The target is an acyl-CoA thioesterase from Alphaproteobacteria, possibly one domain of it: MKPFAQEFEFARALGLQMVERGDGRCTMAIDVERQRHFSPQGAAHGGVAYSLADTAMGGALTSLLGADQWCATLEIKFNYHVRVGEGRLTCEAAVLHRGKRVANIDARLYQDGRLVSSANGNFAIFAAPVAAPPAAK

The starting design is a 65-residue minibinder: MSERVEGPGYRIDYELARRPDGSRTLFVVVTFFLPDGTAVRHSVRIDDALPDDADFVVAFLLARH

In silico complex, binder last:
């Protein structure tokens, strides 16, 4: 089972596209459109790039996890370096280190060959909750 | 230059850095406090920030959480 499904459905509503996923890597893309993704100030909403990266990082990690494992964000550092314009935005995410309970994941976002954003995050890995939700104690 | 906003189960910290050329870098940290005592942190840096940039990122993070 992929705990990813609900997150990906929200991402699909934004127009996120899966390009490639496997072996601890995930590449995703979005075709950024003024009518759909821009703020009144003439730049893509910051949520577009963030959502693309967050989803791609989750995709990368879950490509290494079994059906009995879930992951959850512990922390993400996200950098907006350059404004995102209209056109194709891509994100390349990779698991840099997978420990037993925590993984570190990198993400780099490109538009027109230029690095526009970058992120790194730590994600918890744990057994999928079946009968004992996280707040059971 | 710095500000903290608190809400139910979260805290938002803002810091604005102004450069000599008039450009701005904005740092935003959104911390979610989960019932089990875990704190989840999203740290965001925005180069050449516009006035509304933080609002969109914060709104997105709060809506997804």
């Amino acid at each position: 089972m992929k705990p990813f499904a609900q997150e990906f459905e929200f991402a699909r509503a934004l127009g996120l596209q899966m390009v490639e996923r496997g072996d601890g890597r995930c590449t995703m893309a979005i075709d950024v459109e003024r009518q759909r993704h821009f703020s009144p100030q003439g730049a893509a909403h910051g949520g577009v790039a963030y959502s693309l990266a967050d989803t791609a990082m989750g995709g990368a990690l879950t490509s290494l996890l079994g059906a009995d494992q879930w992951c959850a964000t512990l922390e993400i550092k996200f950098n907006y370096h350059v404004r995102v314009g209209e056109g194709r935005l891509t994100c390349e995410a990779a698991v840099l280190h997978r420990g037993k309970r925590v993984a570190n994941i990198d993400a780099r976002l490109y538009q027109d060959g230029r690095l526009v954003s970058s992120a790194n995050g730590n994600f918890a890995i744990f057994a999928a909750p079946v009968a004992a939700p996280p707040a059971a104690k | 230059m710095s500000e903290r906003v608190e809400g139910p189960g979260y805290r938002i910290d803002y810091e604005l850095a102004r450069r000599p050329d008039g450009s701005r870098t904005l740092f935003v940290v959104v911390t979610f406090f989960l019932p089990d005592g875990t704190a989840v942190r999203h740290s965001v840096r925005i180069d050449d920030a516009l006035p509304d940039d933080a609002d969109f990122v914060v709104a997105f993070l709060l809506a997804r959480h």

The binder's fourth strand pairs, backbone to backbone, with target strand T73 to Y80. Its helix lies against target G47 and Y50, and the loop between strand and helix meets target R83. All structures and outcomes here come from calculation, not experiment.

Each variant is built on the reference, the best design so far. Residues belong to the binder unless marked as the target's.

Is binding lost with F27→E/V44→I/L61→F? F27, in the third strand, has no lasting target contact; V44 rests on target Y80, and L61 on target Y50.

Result: Yes, predicted binding declines. I44 adds target Y50 and F61 keeps it, but contacts with target Q41, N79 and H81 disappear. A charge at 27 may disturb the fold, or isoleucine may shift the pairing strand. The start remains the reference.

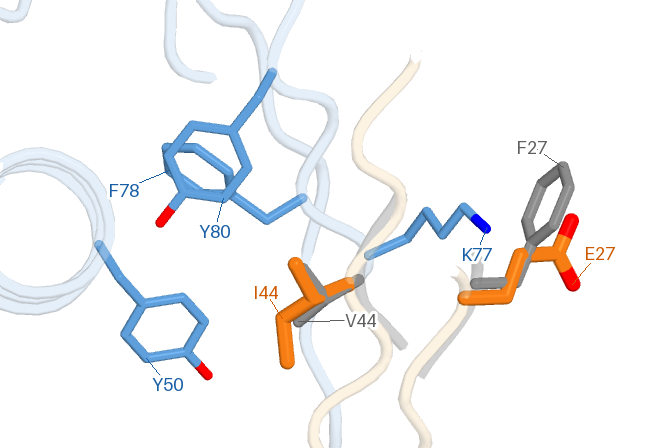
V44→I and F27→E with target Y50 and Y80, old side chains in gray, new ones in orange and target residues in blue. Here and below, any dashes link polar atoms that lie close in one sampled model; a bond that most other predictions lack is treated as absent in the text.

Does binding rise after H42→I/D47→L/P51→S? On the strand, H42 hydrogen-bonds to target Y50. In the loop, D47 pairs with the backbone of target Y80 and touches target H81, while P51 has no regular partner.

Result: No, it is predicted to fall sharply. No reliable binding position emerges, perhaps partly because isoleucine cannot supply histidine's side-chain hydrogen bond.

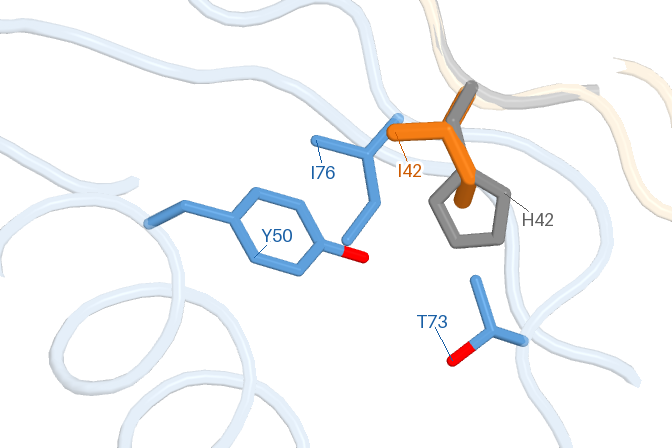
H42→I beside target Y50, T73 and I76.

For binding, is S43→M/R45→L/F56→S an upgrade or a downgrade? S43 and R45 pair with the target strand and lie against its K77 and N79, respectively. F56, on the helix, meets target S39.

Result: A predicted downgrade. The backbone pairing survives, but packing against target N79 and H81 goes, and S56 only grazes target H45 and G46. Thinner side-chain contact is a plausible cause.

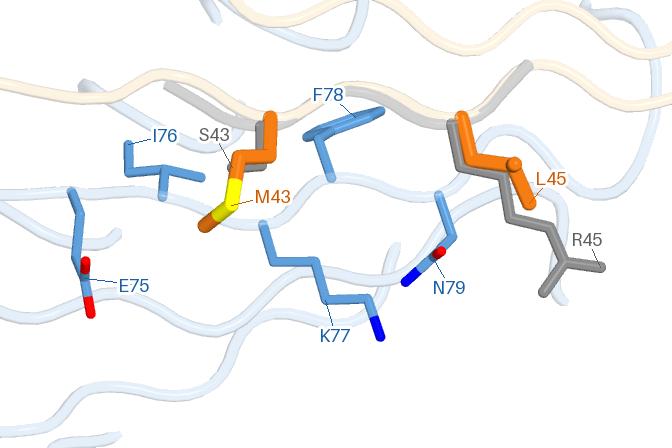
S43→M and R45→L along target E75 to N79.

Would we regret ordering L50→F/F56→M/L61→K? The loop's L50 leans on target R83, while the helix's F56 and L61 touch target S39 and Y50.

Result: Probably; modelled binding gets much worse, with no convincing complex. Lysine may be costly to bury against the target's tyrosine, though the three mutations cannot be judged separately.

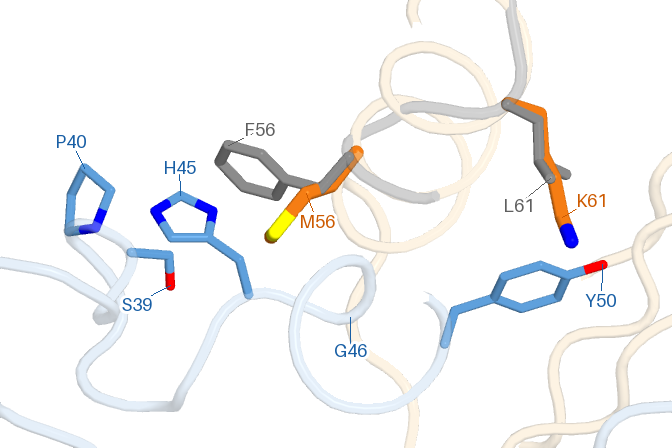
F56→M and L61→K, overlaid on the reference pose, near target S39, H45 and Y50.

Is binding lost with A49→S/F60→R/R64→P? A49 only brushes target R83. On the helix, F60 covers target G47 and Y50, and R64 forms a salt bridge with target D54.

Result: Yes, computed binding declines steeply, and the binder's placement is uncertain. Glycine leaves a flat surface that suits an aromatic ring, so arginine may fit poorly over target G47. Proline also removes the charge at 64 and could fray the helix end.

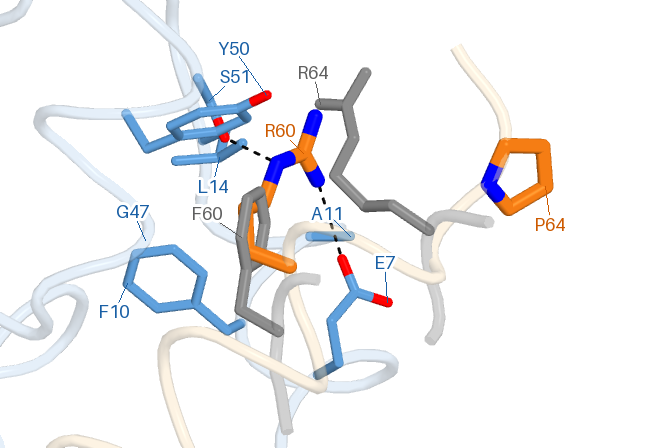
F60→R and R64→P with target F10, G47 and Y50.

Does binding rise after V44→F/L50→A/F60→E? V44 contacts target Y80, L50 target R83, and F60 target G47 and Y50.

Result: No, predicted binding falls a long way. Without a dependable complex we can only infer why: glutamate puts a charge on a patch that a nonpolar ring covered, and F44 may crowd the strand.

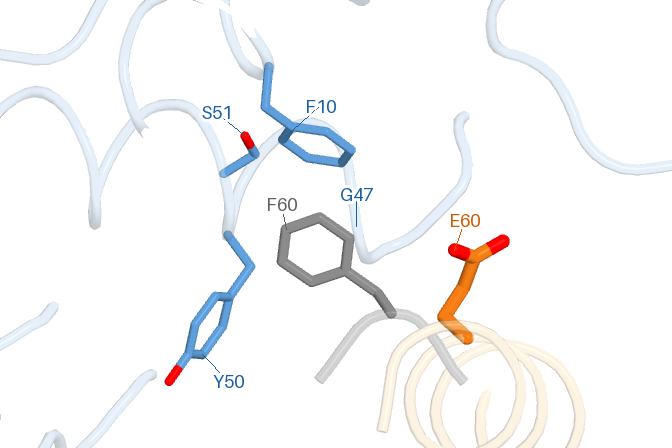
F60→E, placed on the reference pose, among target F10, G47, Y50 and S51.

Is F56→L/F60→L/L61→E an upgrade or a downgrade? All three sit on the helix, F56 against target S39, F60 against target G47 and Y50, and L61 against that same tyrosine.

Result: A large downgrade in the prediction, with no settled docking. Smaller side chains and a new charge probably erode the helix's hydrophobic face.

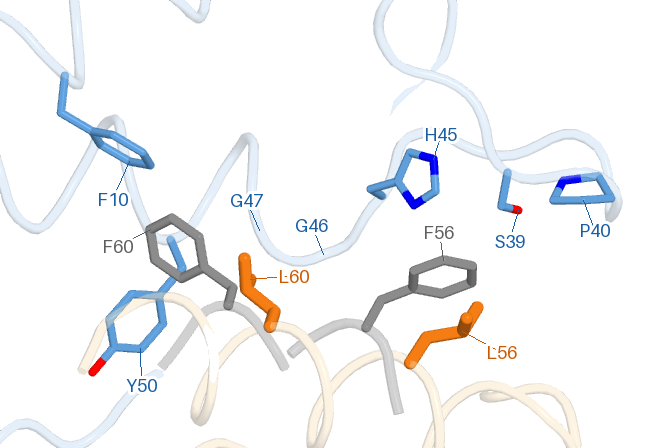
F60→L and F56→L, overlaid on the reference pose, near target S39, G47 and Y50.

Would we regret ordering S43→G/I46→V/D53→E? S43 makes backbone hydrogen bonds with target I76 and F78, I46 rests on target Y80, and the helix's D53 forms a salt bridge with target R83.

Result: Probably; expected binding gets far worse, and no trustworthy arrangement appears. These modest changes may add up, since glycine loosens a strand, valine offers less packing surface, and glutamate holds its charge farther out.

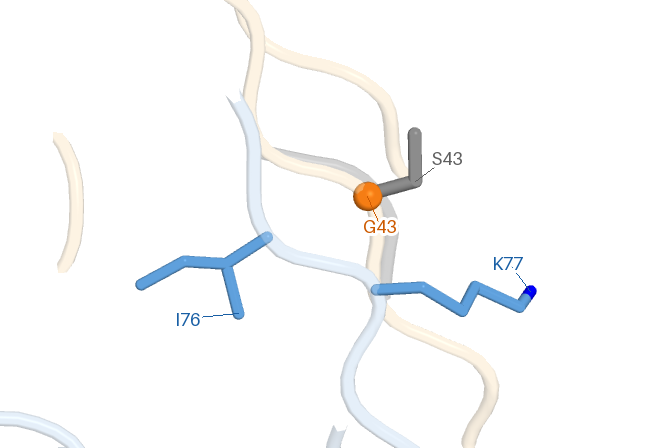
S43→G, set on the reference pose, beside target I76 and K77.

Is binding lost with F56→D/V57→A/F60→A? F56 touches target S39 and F60 covers target G47 and Y50; their helix neighbor V57 has no consistent target contact.

Result: Yes, modelled binding declines heavily, leaving no credible bound structure. Stripping so much nonpolar bulk probably leaves the helix little to pack with.

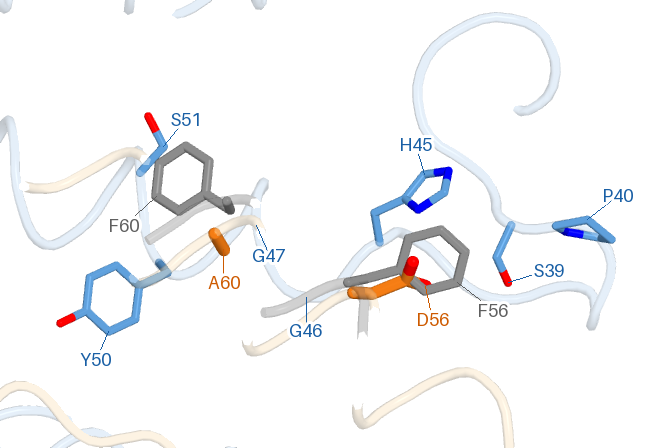
F60→A and F56→D, overlaid on the reference pose, with target S39, G47 and Y50.

Does binding rise after S43→I/I46→F/F56→N? The old side chains touch target K77, Y80 and S39, respectively.

Result: No, predicted binding stays about flat, so the start is still the reference. I43 keeps the pairing and adds target E75, and F46 stays on target Y80. N56 finds no lasting partner, and D52 loses its hydrogen bond to target Q41. Gains on the strand may offset losses on the helix.

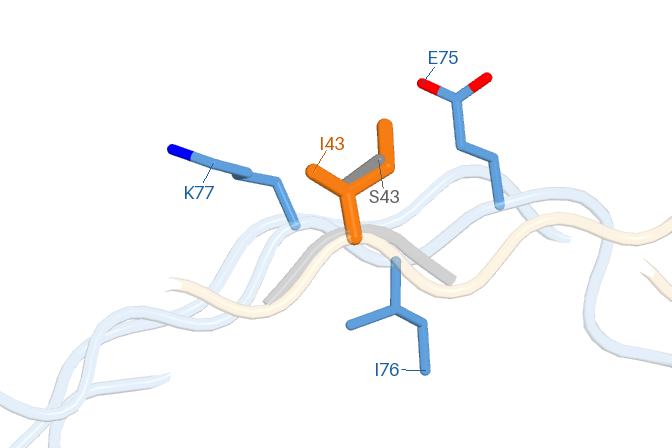
S43→I with target E75, I76 and K77.

Is I46→F/F56→M/V57→M an upgrade or a downgrade? I46 lies on target Y80 and F56 on target S39, while V57 makes no sustained contact.

Result: A predicted upgrade, and this variant becomes the reference. F46 keeps target Y80, M56 reaches target S39, Q41 and H45, and M57 meets target G46, Y50 and Y80. D53 gains a hydrogen bond to target Q41, D52's bond to it now involves backbone, and V40 leaves target T73. Long, flexible methionines seem to fill space the old residues missed, although no single mutation can take the credit.

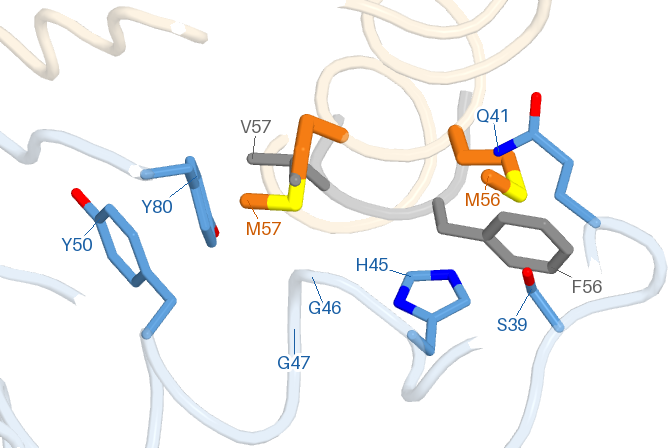
F56→M and V57→M among target S39, Q41, H45, G46, Y50 and Y80.

Would we regret ordering R45→F/D52→Y/M56→Q? R45 hydrogen-bonds to target N79, near the like charge of target K77. D52 bonds to and rests against target Q41, and M56 touches target S39, Q41 and H45.

Result: Probably; computed binding gets much worse, with no clear placement. Aspartate often stabilizes the start of a helix, so losing D52 may unsettle the region facing target Q41.

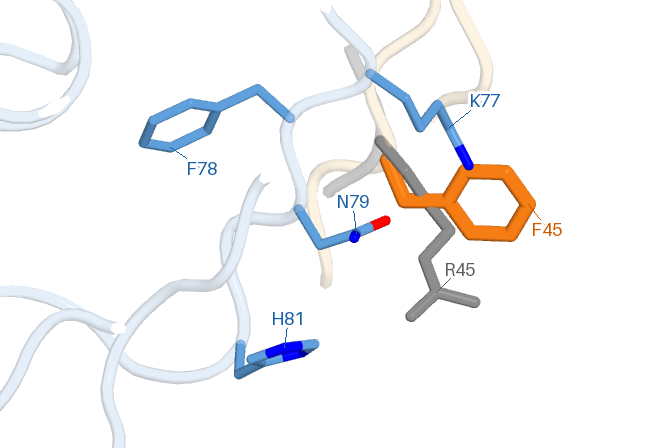
R45→F, placed on the reference pose, near target K77, N79 and H81.

Is binding lost with R41→E/R45→L/D52→Q? R41 pairs with target L74 and I76 and forms a salt bridge with target E75. R45 contacts target N79, and D52 target Q41.

Result: Yes, predicted binding declines drastically, and the complex is unresolved. E41 would turn attraction to target E75 into repulsion, and replacing D52 may again contribute.

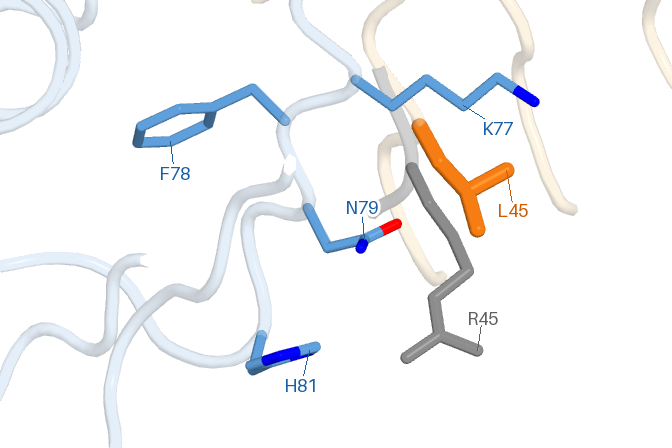
R45→L beside target K77, F78, N79 and H81.

Does binding rise after Y14→T/R45→V/L61→F? Y14, in the second strand, has no persistent target contact. R45 bonds to target N79 close to target K77, and L61 rests on target Y50.

Result: Yes, it is predicted to rise, and these mutations join the reference. V45 keeps the backbone bonds to target F78 and Y80, F61 stays on target Y50, and T14 remains uninvolved. V44 picks up target Y50 as M57 leaves it, while the bonds to target N79 and H81 go. Valine favors strands and removes a like charge, and F61 may suit the tyrosine ring. Charge removal is no guarantee, however, since the L45 and F45 variants fare badly.

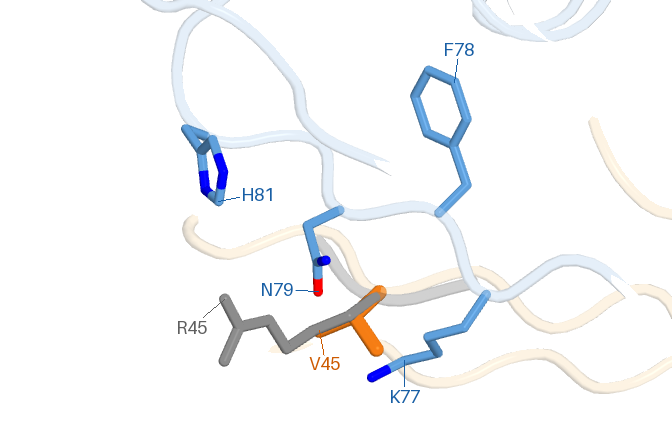
R45→V beside target K77, F78, N79 and H81.

Is S43→I/V45→R/F60→E an upgrade or a downgrade? S43 and V45 pair with the target strand, and F60 now spans target H45, G47 and Y50.

Result: A large predicted downgrade. E60 retains only target G47, and both H42 and V44 stop packing against target Y50. I43 adds target E75, R45 regains target N79, and hydrogen bonds form to target Q41, S51 and H81. These gains apparently cannot repay the lost packing around the tyrosine.

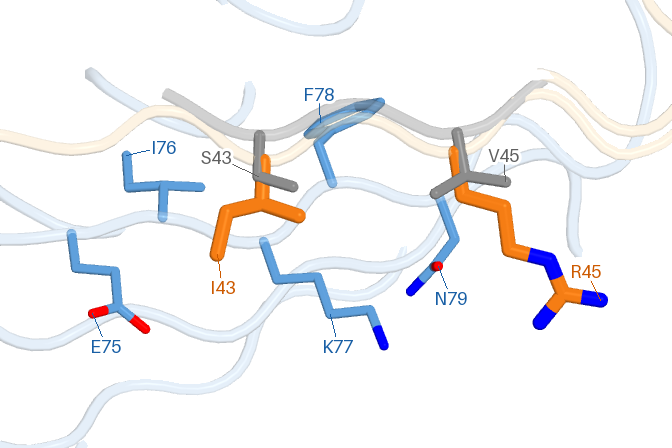
S43→I and V45→R along target E75 to N79.

Would we regret ordering L50→V/F60→N/R64→H? L50 lies against target Q41 and R83, F60 covers target H45, G47 and Y50, and R64 now rests on target F10.

Result: Probably; expected binding gets far worse, with no believable docking. All three side chains shorten, and the small, polar N60 is the likeliest problem.

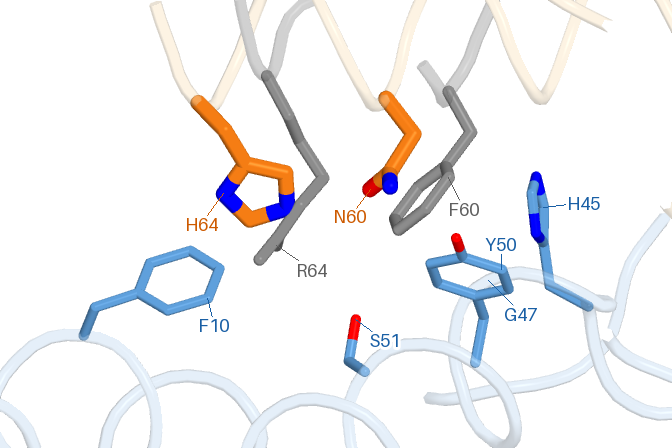
F60→N and R64→H, overlaid on the reference pose, with target F10, H45, G47 and Y50.

The best design carries Y14→T/R45→V/I46→F/F56→M/V57→M/L61→F. It is predicted to bind far better than the start, through a confidently modelled interface.

Its sequence is: MSERVEGPGYRIDTELARRPDGSRTLFVVVTFFLPDGTAVRHSVVFDDALPDDADMMVAFFLARH

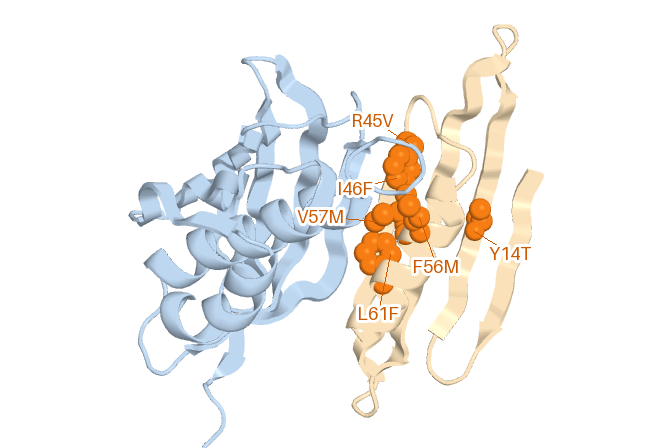
The final complex, with the target pale blue, the binder pale orange and side chains that differ from the start as orange spheres.

What does this target want from a binder? The predictions favor backbone pairing between binder residues 41 to 47 and target L74 to Y80. Along that stretch they favor a positive R41 opposite target E75, a hydrogen-bonding H42 at target Y50, a strand-forming valine at 45, and nonpolar V44 and F46 against target Y80.

On the helix they favor a hydrophobic face, with flexible methionines at 56 and 57 and aromatic rings at 60 and 61, covering target H45, G46, G47 and Y50. Beside it, L50, D52 and D53 hold the region of target Q41 and R83.

Above all, the predictions argue against replacing F60, since every variant that does so fares far worse. They also disfavor a charge at 61, an acid at 41, glycine at 43 and the loss of D52. Because the mutations always come in threes, each preference is an inference from combinations.